# A minibinder against a Flavobacteriales peptidase C39 domain-containing protein

The target is a peptidase C39 domain-containing protein from Flavobacteriales.

Target sequence: MIAQERSMSCVAACVRQYCKDLGISNILSEKKIFEIVGIKNLDEGLDELELLRILEDIFKDKEVIASNYFRNVGANFSEIAKDISKEGSWLASIHPLNGQKHAVIVDKIIENKVYIRDPWPIEGIGKGNGVEAIVNLDDFVYSWVKAGANKYKVK

Starting binder: MTWWESLSEKDQQRFIDMVREIVNNGGDFRDIMEEAIELFGVDSLGKDDFFDFLDVAAEIARETQEANQ

The two are predicted to dock like this:
Amino acid sequence: MIAQERSMSCVAACVRQYCKDLGISNILSEKKIFEIVGIKNLDEGLDELELLRILEDIFKDKEVIASNYFRNVGANFSEIAKDISKEGSWLASIHPLNGQKHAVIVDKIIENKVYIRDPWPIEGIGKGNGVEAIVNLDDFVYSWVKAGANKYKVK
Amino acid sequence: MTWWESLSEKDQQRFIDMVREIVNNGGDFRDIMEEAIELFGVDSLGKDDFFDFLDVAAEIARETQEANQ
């Protein structure tokens, strides 16, 4: 997993890794990704609309899917996450209980285990790589719904 | 004791009325979440209580949609 280079650049790092997964040969720098949406202050995070615009700019020849599952007022979010994951890896925003909004790549969900790639480096910003982790489904869904239950994917 | 069971009958009715009003006006769960944060502080709930809030809100919303058919 490509590590985020800045405290607020988790979205950019996820985009960089997702581009690499899809076979893009020239991975944009975090600064270039922020420039796509005109962001000058790299200490601010990227929001959901900005992530969509970045993906649309990079992947002009592909379908960019941005879905918000809050339209499903009567739905079970755990089952929605499982259904999303059946179609392959996707980008999710999460809001950990004692943390800031964050971005991760969800690779699969098997039973109650969510397999993620997290751009936050264990050794701290500027050191090492991001991580591959397994988190509990209820912990993931709790954080995911608190962040707005957003999904991003490129076909 | 669930989050729902911890609410007074008055606050339970306030929550039901809030969800119904939002759904009847074409709102979605984002609208429910924003109002529930403001009126009931659901953003500070722990995991189990937060899931109870989600389940109750989904049930009220589903019932409201069915009543509008």
């Amino acid at each position: 997993m490509i590590a985020q280079e800045r405290s607020m650049s988790c979205v950019a790092a996820c985009v960089r890794q997702y581009c690499k997964d899809l076979g893009i040969s020239n991975i944009l720098s975090e600064k270039k990704i922020f420039e796509i949406v005109g962001i000058k202050n790299l200490d601010e995070g990227l929001d959901e609309l900005e992530l969509l615009r970045i993906l649309e700019d990079i992947f002009k020849d592909k379908e960019v899917i941005a879905s918000n599952y809050f339209r499903n007022v009567g739905a079970n979010f755990s089952e929605i996450a499982k259904d999303i994951s059946k179609e392959g890896s996707w980008l999710a925003s999460i809001h950990p209980l004692n943390g800031q909004k964050h971005a991760v790549i969800v690779d699969k969900i098997i039973e109650n285990k969510v397999y993620i790639r997290d751009p936050w480096p264990i050794e701290g910003i500027g050191k090492g790589n991001g991580v591959e982790a397994i988190v509990n489904l209820d912990d993931f869904v709790y954080s995911w719904v608190k962040a707005g239950a957003n999904k991003y994917k490129v076909k | 004791m669930t989050w729902w069971e911890s609410l007074s009958e008055k606050d339970q009715q306030r929550f039901i009325d809030m969800v119904r009003e939002i759904v009847n006006n074409g709102g979605d769960f984002r609208d429910i979440m924003e109002e529930a944060i403001e009126l009931f502080g659901v953003d500070s709930l722990g995991k189990d209580d937060f899931f109870d809030f989600l389940d109750v809100a989904a049930e009220i919303a589903r019932e409201t949609q069915e009543a509008n058919q």

Nothing here was measured: all structures and effects on binding are a model's predictions.

## Trial 1: Phe51Arg

Predicted binding is reduced by Phe51Arg. In the starting design, this ring on the binder's third helix rests against the target's Asp138 and Val141; with arginine, the model cannot place the binder reliably. A nearby aspartate might seem to invite a positive charge, but the position probably needs a nonpolar surface to cover the valine.

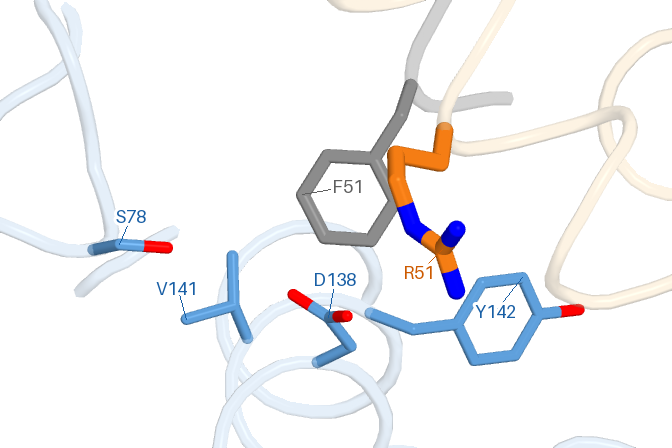
Phe51Arg beside the target's Asp138, Val141 and Tyr142, with the old side chain gray, the new one orange and target residues blue. The close-ups each come from a single predicted structure, whose polar contacts are dashed; the text goes by what most predictions agree on, which may be fewer bonds.

## Trial 2: Ile32Val

Ile32Val leaves predicted binding essentially unchanged. The isoleucine, on the binder's second helix, only grazes the target's Val73, and the shorter valine makes no consistent contact. So marginal a contact apparently costs little to lose. The substitution is not kept.

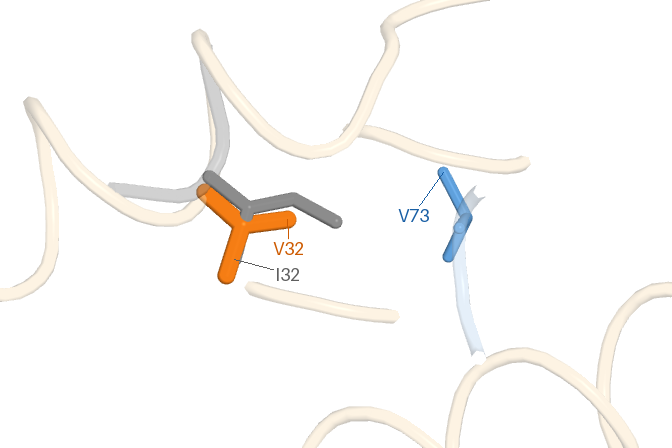
Ile32Val and the target's Val73.

## Trial 3: Leu45Pro

With Leu45Pro, predicted affinity decreases. Leu45 lies in the binder loop before the third helix and hydrogen-bonds through its backbone to the target's Tyr142. The variant has no dependable binding geometry. Proline restricts the backbone and removes an amide hydrogen, either of which could upset this loop.

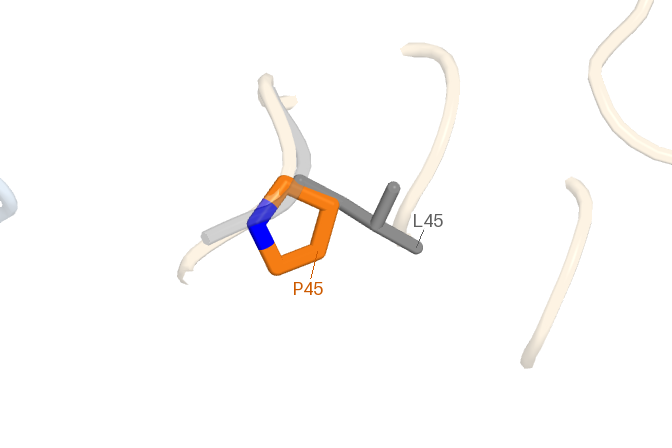
Leu45Pro, with no target residue near enough to be drawn.

## Trial 4: Leu54Phe

The Leu54Phe variant is expected to be a weaker binder. From the binder's third helix, Leu54 meets the target's Phe77 and Val145, a hydrophobic patch well suited to leucine. Phenylalanine preserves that character, yet the binder's placement becomes uncertain, which suggests that a rigid ring is too bulky here.

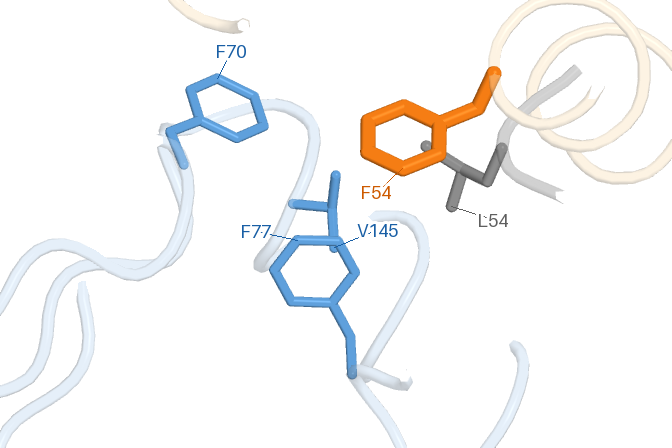
Leu54Phe among the target's Phe70, Phe77 and Val145.

## Trial 5: Lys47Leu

Lys47Leu is computed to be unfavorable. The lysine, early in the binder's third helix, lies along the target's Asp138 and Tyr142 and forms a salt bridge with Asp139. Leucine gives no trustworthy model of the complex. It could offer the tyrosine a hydrophobic surface, but has no charge for the aspartates, the likely reason for the loss.

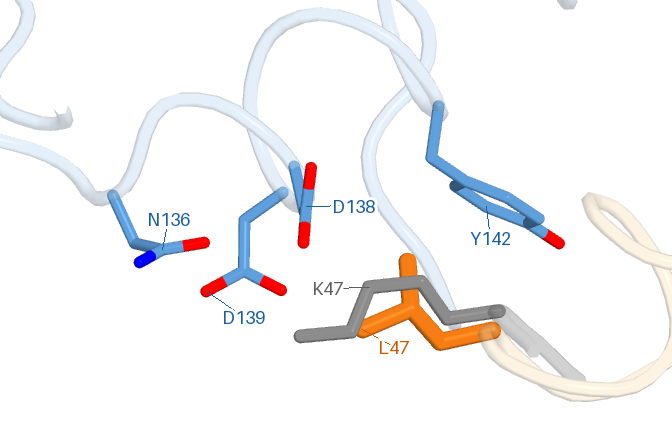
Lys47Leu near the target's Asp138, Asp139 and Tyr142.

## Trial 6: Phe51Leu

Predicted binding is improved by Phe51Leu. Leucine touches the same target residues as the ring did, Asp138 and Val141, so the contacts alone do not explain the gain. Unlike arginine it keeps the site nonpolar, and it may fit more easily than phenylalanine. This variant becomes the best design so far.

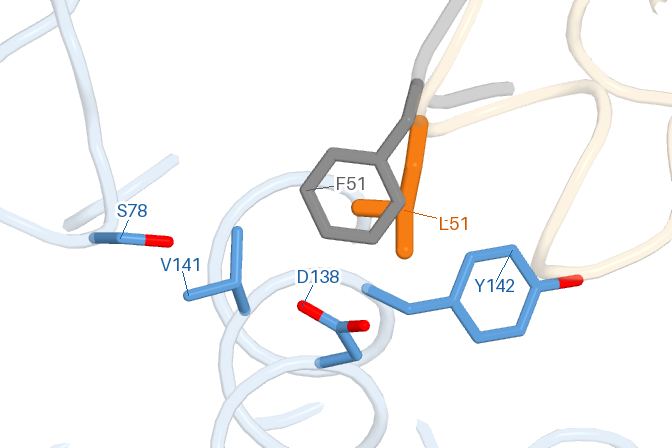
Phe51Leu beside the target's Asp138, Val141 and Tyr142.

## Trial 7: Lys47Arg

Predicted affinity increases with Lys47Arg. Both side chains lie against the target's Asp138, Asp139 and Tyr142, and both form the salt bridge to Asp139. With the partners unchanged, the advantage may come from the guanidinium group, which can donate several hydrogen bonds to a carboxylate and present a flat face to a tyrosine. Arg47 is carried forward with Leu51.

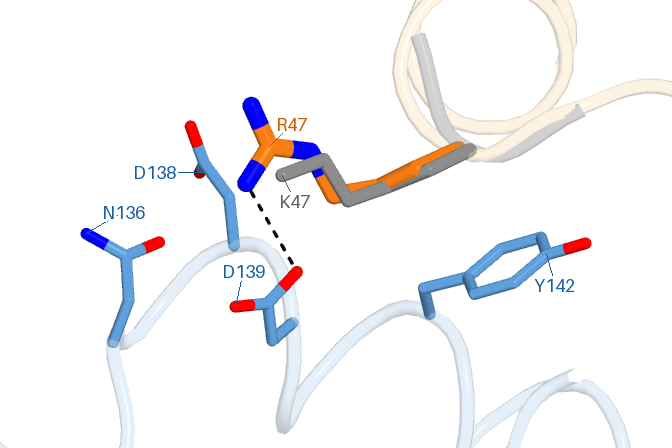
Lys47Arg near the target's Asp138, Asp139 and Tyr142.

## Trial 8: Glu66Ala

Glu66Ala is predicted to be tolerated, with no clear gain. The position is near the end of the binder's third helix, and neither residue keeps up any contact with the target. Its charge seems to matter little, and the glutamate stays.

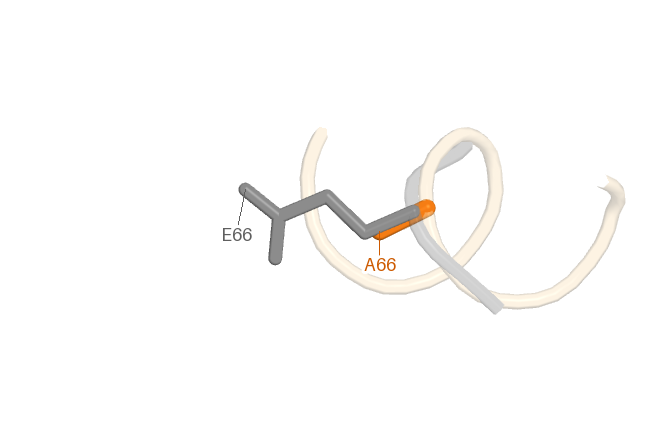
Glu66Ala, with no target residue within drawing distance.

## Trial 9: Met33Asp

Met33Asp is predicted to be severely damaging. The methionine, on the binder's second helix, just brushes the target's Phe70 and Val145, and with aspartate the model finds no convincing way to dock the binder. Such light contacts hardly account for so large an effect. More likely, a carboxylate is costly in these hydrophobic surroundings, or it disturbs the binder's own helix.

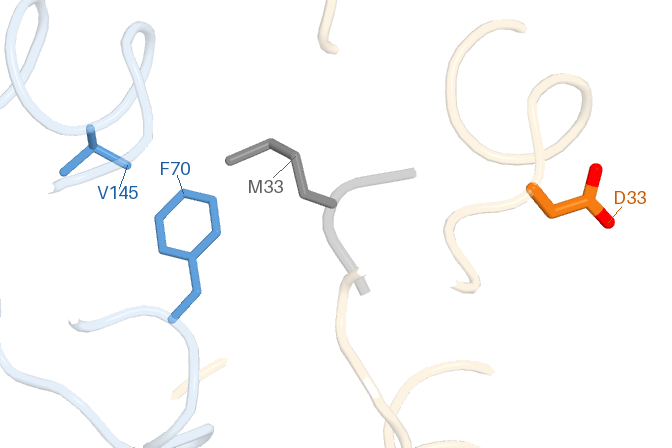
Met33Asp by the target's Phe70 and Val145, with the variant laid onto the earlier design's pose.

## Trial 10: Leu54Trp

Predicted affinity decreases sharply with Leu54Trp. Leucine's fit against the target's Phe77 and Val145 again gives way to an unresolved binding mode. Both aromatic replacements are thus disfavored, supporting the inference that this hydrophobic site has limited room.

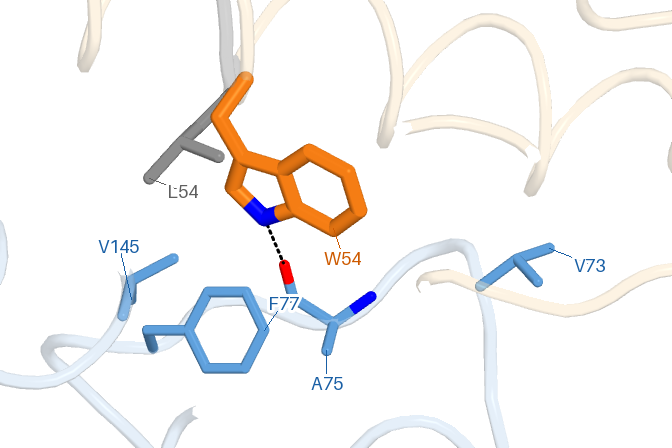
Leu54Trp among the target's Val73, Ala75, Phe77 and Val145.

## Trial 11: Arg20Lys

After Arg20Lys, predicted binding is about the same. Neither residue at this position on the binder's first helix engages the target consistently, and the positive charge is conserved, so little effect is unsurprising. Arg20 is retained.

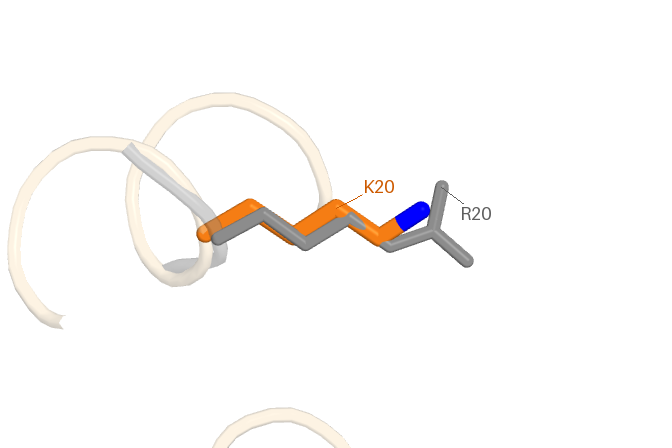
Arg20Lys, with no target residue close enough to show.

## Trial 12: Arg47Ser

Arg47Ser is expected to make a much weaker binder than the best design so far. Serine hydrogen-bonds to the target's Asp139 and still touches Tyr142, but the salt bridge and the Asp138 contact are gone. Elsewhere, the binder's Val23 loses the target's Val73, and its Asp28 loses Phe70 and Arg71. A short, neutral side chain seems unable to anchor this end, perhaps letting the whole binder shift.

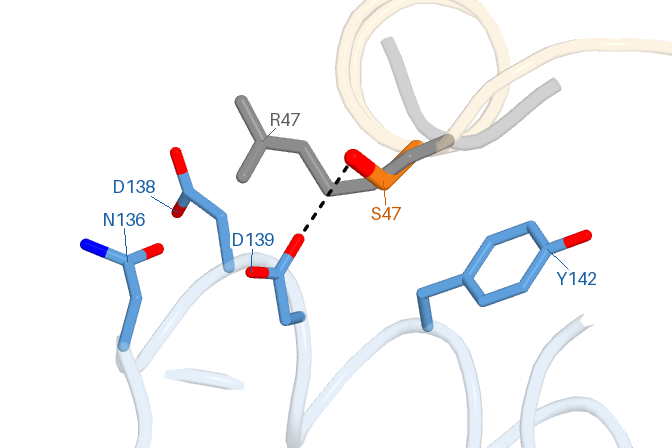
Arg47Ser near the target's Asp138, Asp139 and Tyr142.

## Trial 13: Phe50Leu

Predicted binding is greatly reduced by Phe50Leu. On the binder's third helix, Phe50 spans the target's Tyr142, Val145 and Lys146, while leucine reaches the tyrosine and lysine but misses the valine. The binder's Val23 and Asp28 also part from the target's Val73 and Phe70, respectively. Although leucine suits neighboring position 51, this site appears to need the breadth of a ring.

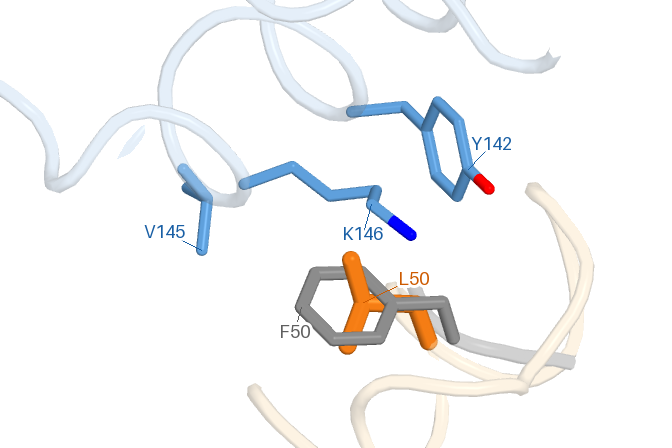
Phe50Leu against the target's Tyr142, Val145 and Lys146.

## Trial 14: Arg47Asn

Arg47Asn is computed to be strongly unfavorable. Like serine, asparagine hydrogen-bonds to the target's Asp139 and touches Tyr142, without arginine's salt bridge or its contact with Asp138. The binder also loses the contacts of Val23 with target Val73 and Asp28 with target Phe70, along with Leu45's backbone hydrogen bond to Tyr142. Taken together, the variants at position 47 point to a need for both length and positive charge.

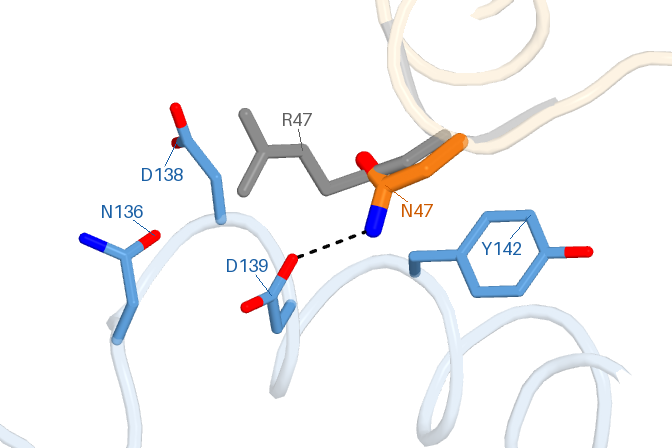
Arg47Asn near the target's Asp138, Asp139 and Tyr142.

## Trial 15: Ala58Leu

Ala58Leu lowers predicted affinity. The alanine, on the binder's third helix, sits against Gly74 in a target loop. Leucine extends that contact to Ala75 and Asn76, but the binder's Arg62 no longer touches Gly74. Glycine allows a close approach, and the longer side chain may hold the helix away from the loop despite touching more of it.

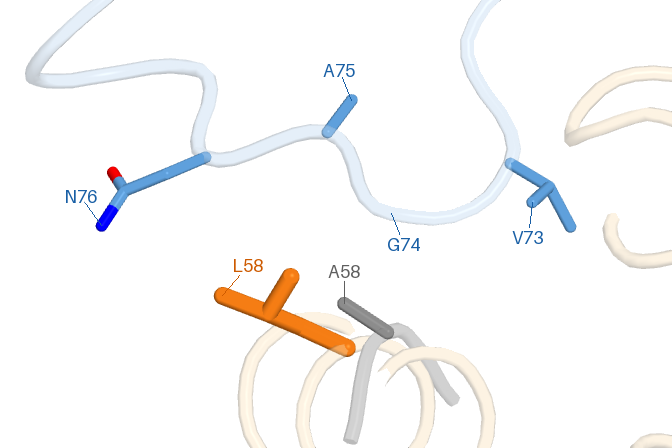
Ala58Leu along the target's Val73, Gly74, Ala75 and Asn76.

## Trial 16: Phe50Met

The Phe50Met variant is expected to be a far weaker binder. Of the ring's partners on the target, methionine keeps Tyr142 and gives up Val145 and Lys146. Once again the binder's Val23 and Asp28 separate from the target's Val73 and Phe70. As with leucine, hydrophobicity alone seems insufficient, and the ring's shape may help seat the entire binder.

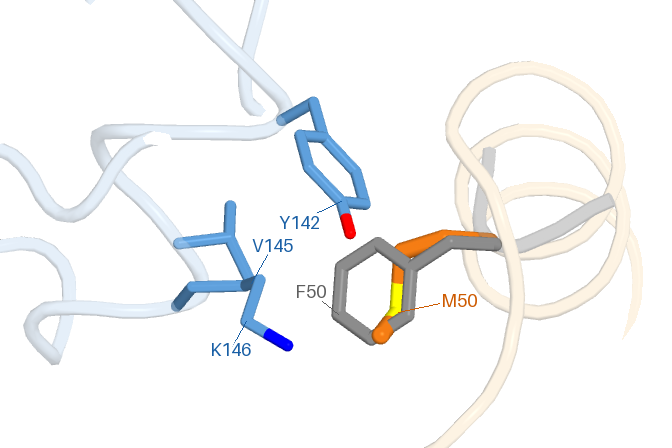
Phe50Met against the target's Tyr142, Val145 and Lys146.

## Trial 17: Ala58Pro

Predicted binding is effectively unchanged by Ala58Pro. Proline keeps alanine's contact with the target's Gly74 and adds Ala75. Meanwhile the target's Tyr142 gains a contact with the binder's Leu51 and loses the hydrogen bond from Leu45's backbone. Proline often disrupts helices, but here its compactness may spare it the crowding inferred for leucine. Ala58 remains.

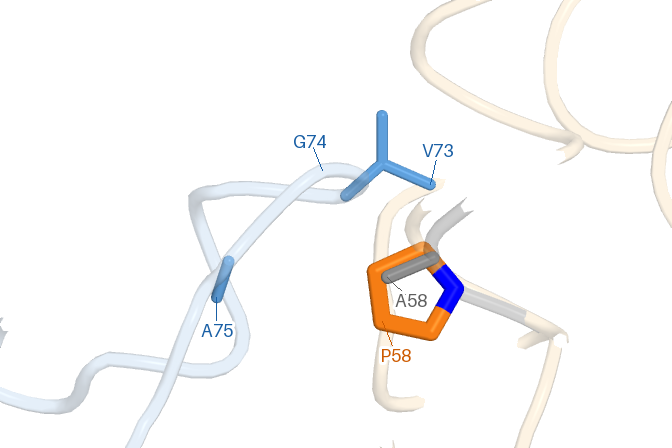
Ala58Pro beside the target's Val73, Gly74 and Ala75.

## Trial 18: Ile32Met

Ile32Met is computed to be unfavorable. In the best design so far, Ile32 rests against the target's Val73, and methionine does too. The differences lie elsewhere: the binder's Phe29 picks up the target's Val145, while its Arg62 loses both its packing against Gly74 and its hydrogen bond to that residue's backbone. Since valine was tolerated earlier, methionine's extra length may be what nudges the binder away from this part of the loop.

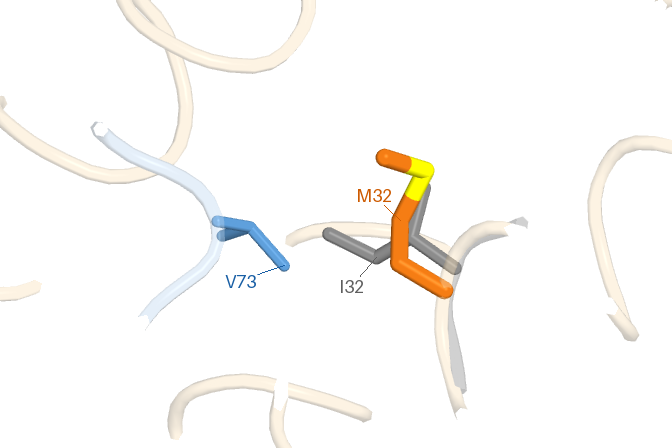
Ile32Met and the target's Val73.

## Trial 19: Ala57Ser

Ala57Ser is predicted to be advantageous. The alanine, on the binder's third helix, only skims the target's Val73, and serine has no persistent target contact, so the contacts do not explain the improvement. The substitution is kept.

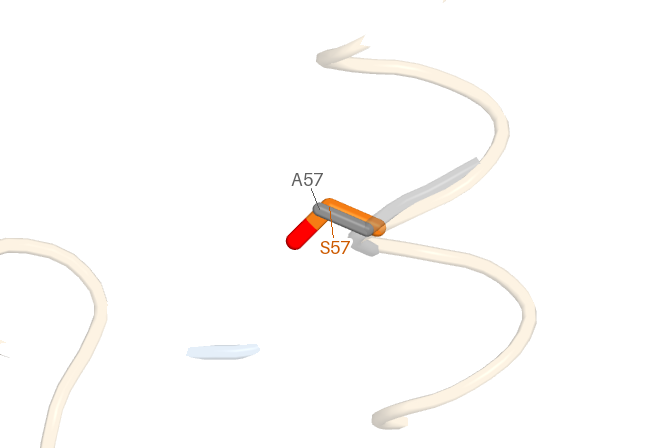
Ala57Ser, with no target residue near enough to appear.

## The final design

The best design overall combines Lys47Arg, Phe51Leu and Ala57Ser. Its predicted binding is greatly improved over the starting design, and its interface is modelled with confidence.

Final binder: MTWWESLSEKDQQRFIDMVREIVNNGGDFRDIMEEAIELFGVDSLGRDDFLDFLDVSAEIARETQEANQ

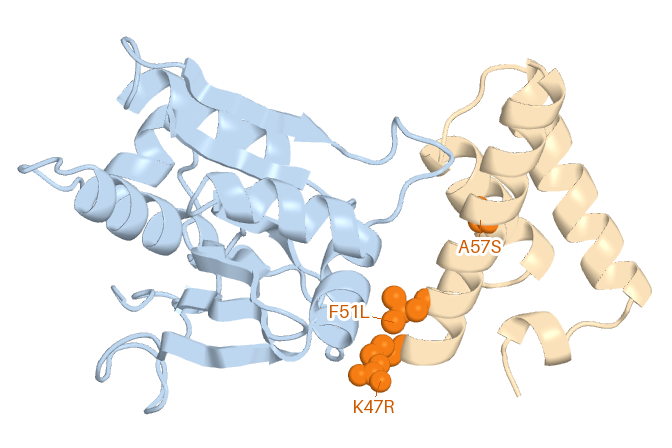
The whole final complex, with the target pale blue, the binder pale orange and the side chains that differ from the start as orange spheres.

## What this target wants from a binder

Against the target's helical surface from Asp138 to Lys146, the predictions favor a long, positive side chain at binder position 47, with arginine ahead of lysine, to pair with Asp139. They favor phenylalanine at 50 to span Tyr142, Val145 and Lys146, leucine at 51 against Asp138 and Val141, and leucine at 54 between Phe77 and Val145. The backbones of the binder's Asp43 and Leu45 add hydrogen bonds to the target's Lys146 and Tyr142.

The target's loop from Phe70 to Asn76 supplies much of the remaining interface. The binder's Asp28, Phe29 and Arg30 gather around Phe70, with Phe29 joined to it backbone to backbone. Its Val23, Ile32 and Ala61 surround Val73, while its Ala58 and Arg62 meet Gly74. Here the predictions favor compact side chains, such as isoleucine or valine at 32 and alanine or proline at 58. They also prefer serine to alanine at 57, for no evident reason.

The predictions argue against uncharged residues at 47, leucine or methionine at 50, arginine at 51, aromatic rings at 54, aspartate at 33, proline at 45, and longer side chains at 32 and 58. Matching each site's size and charge appears to count for more than simply touching more of the target.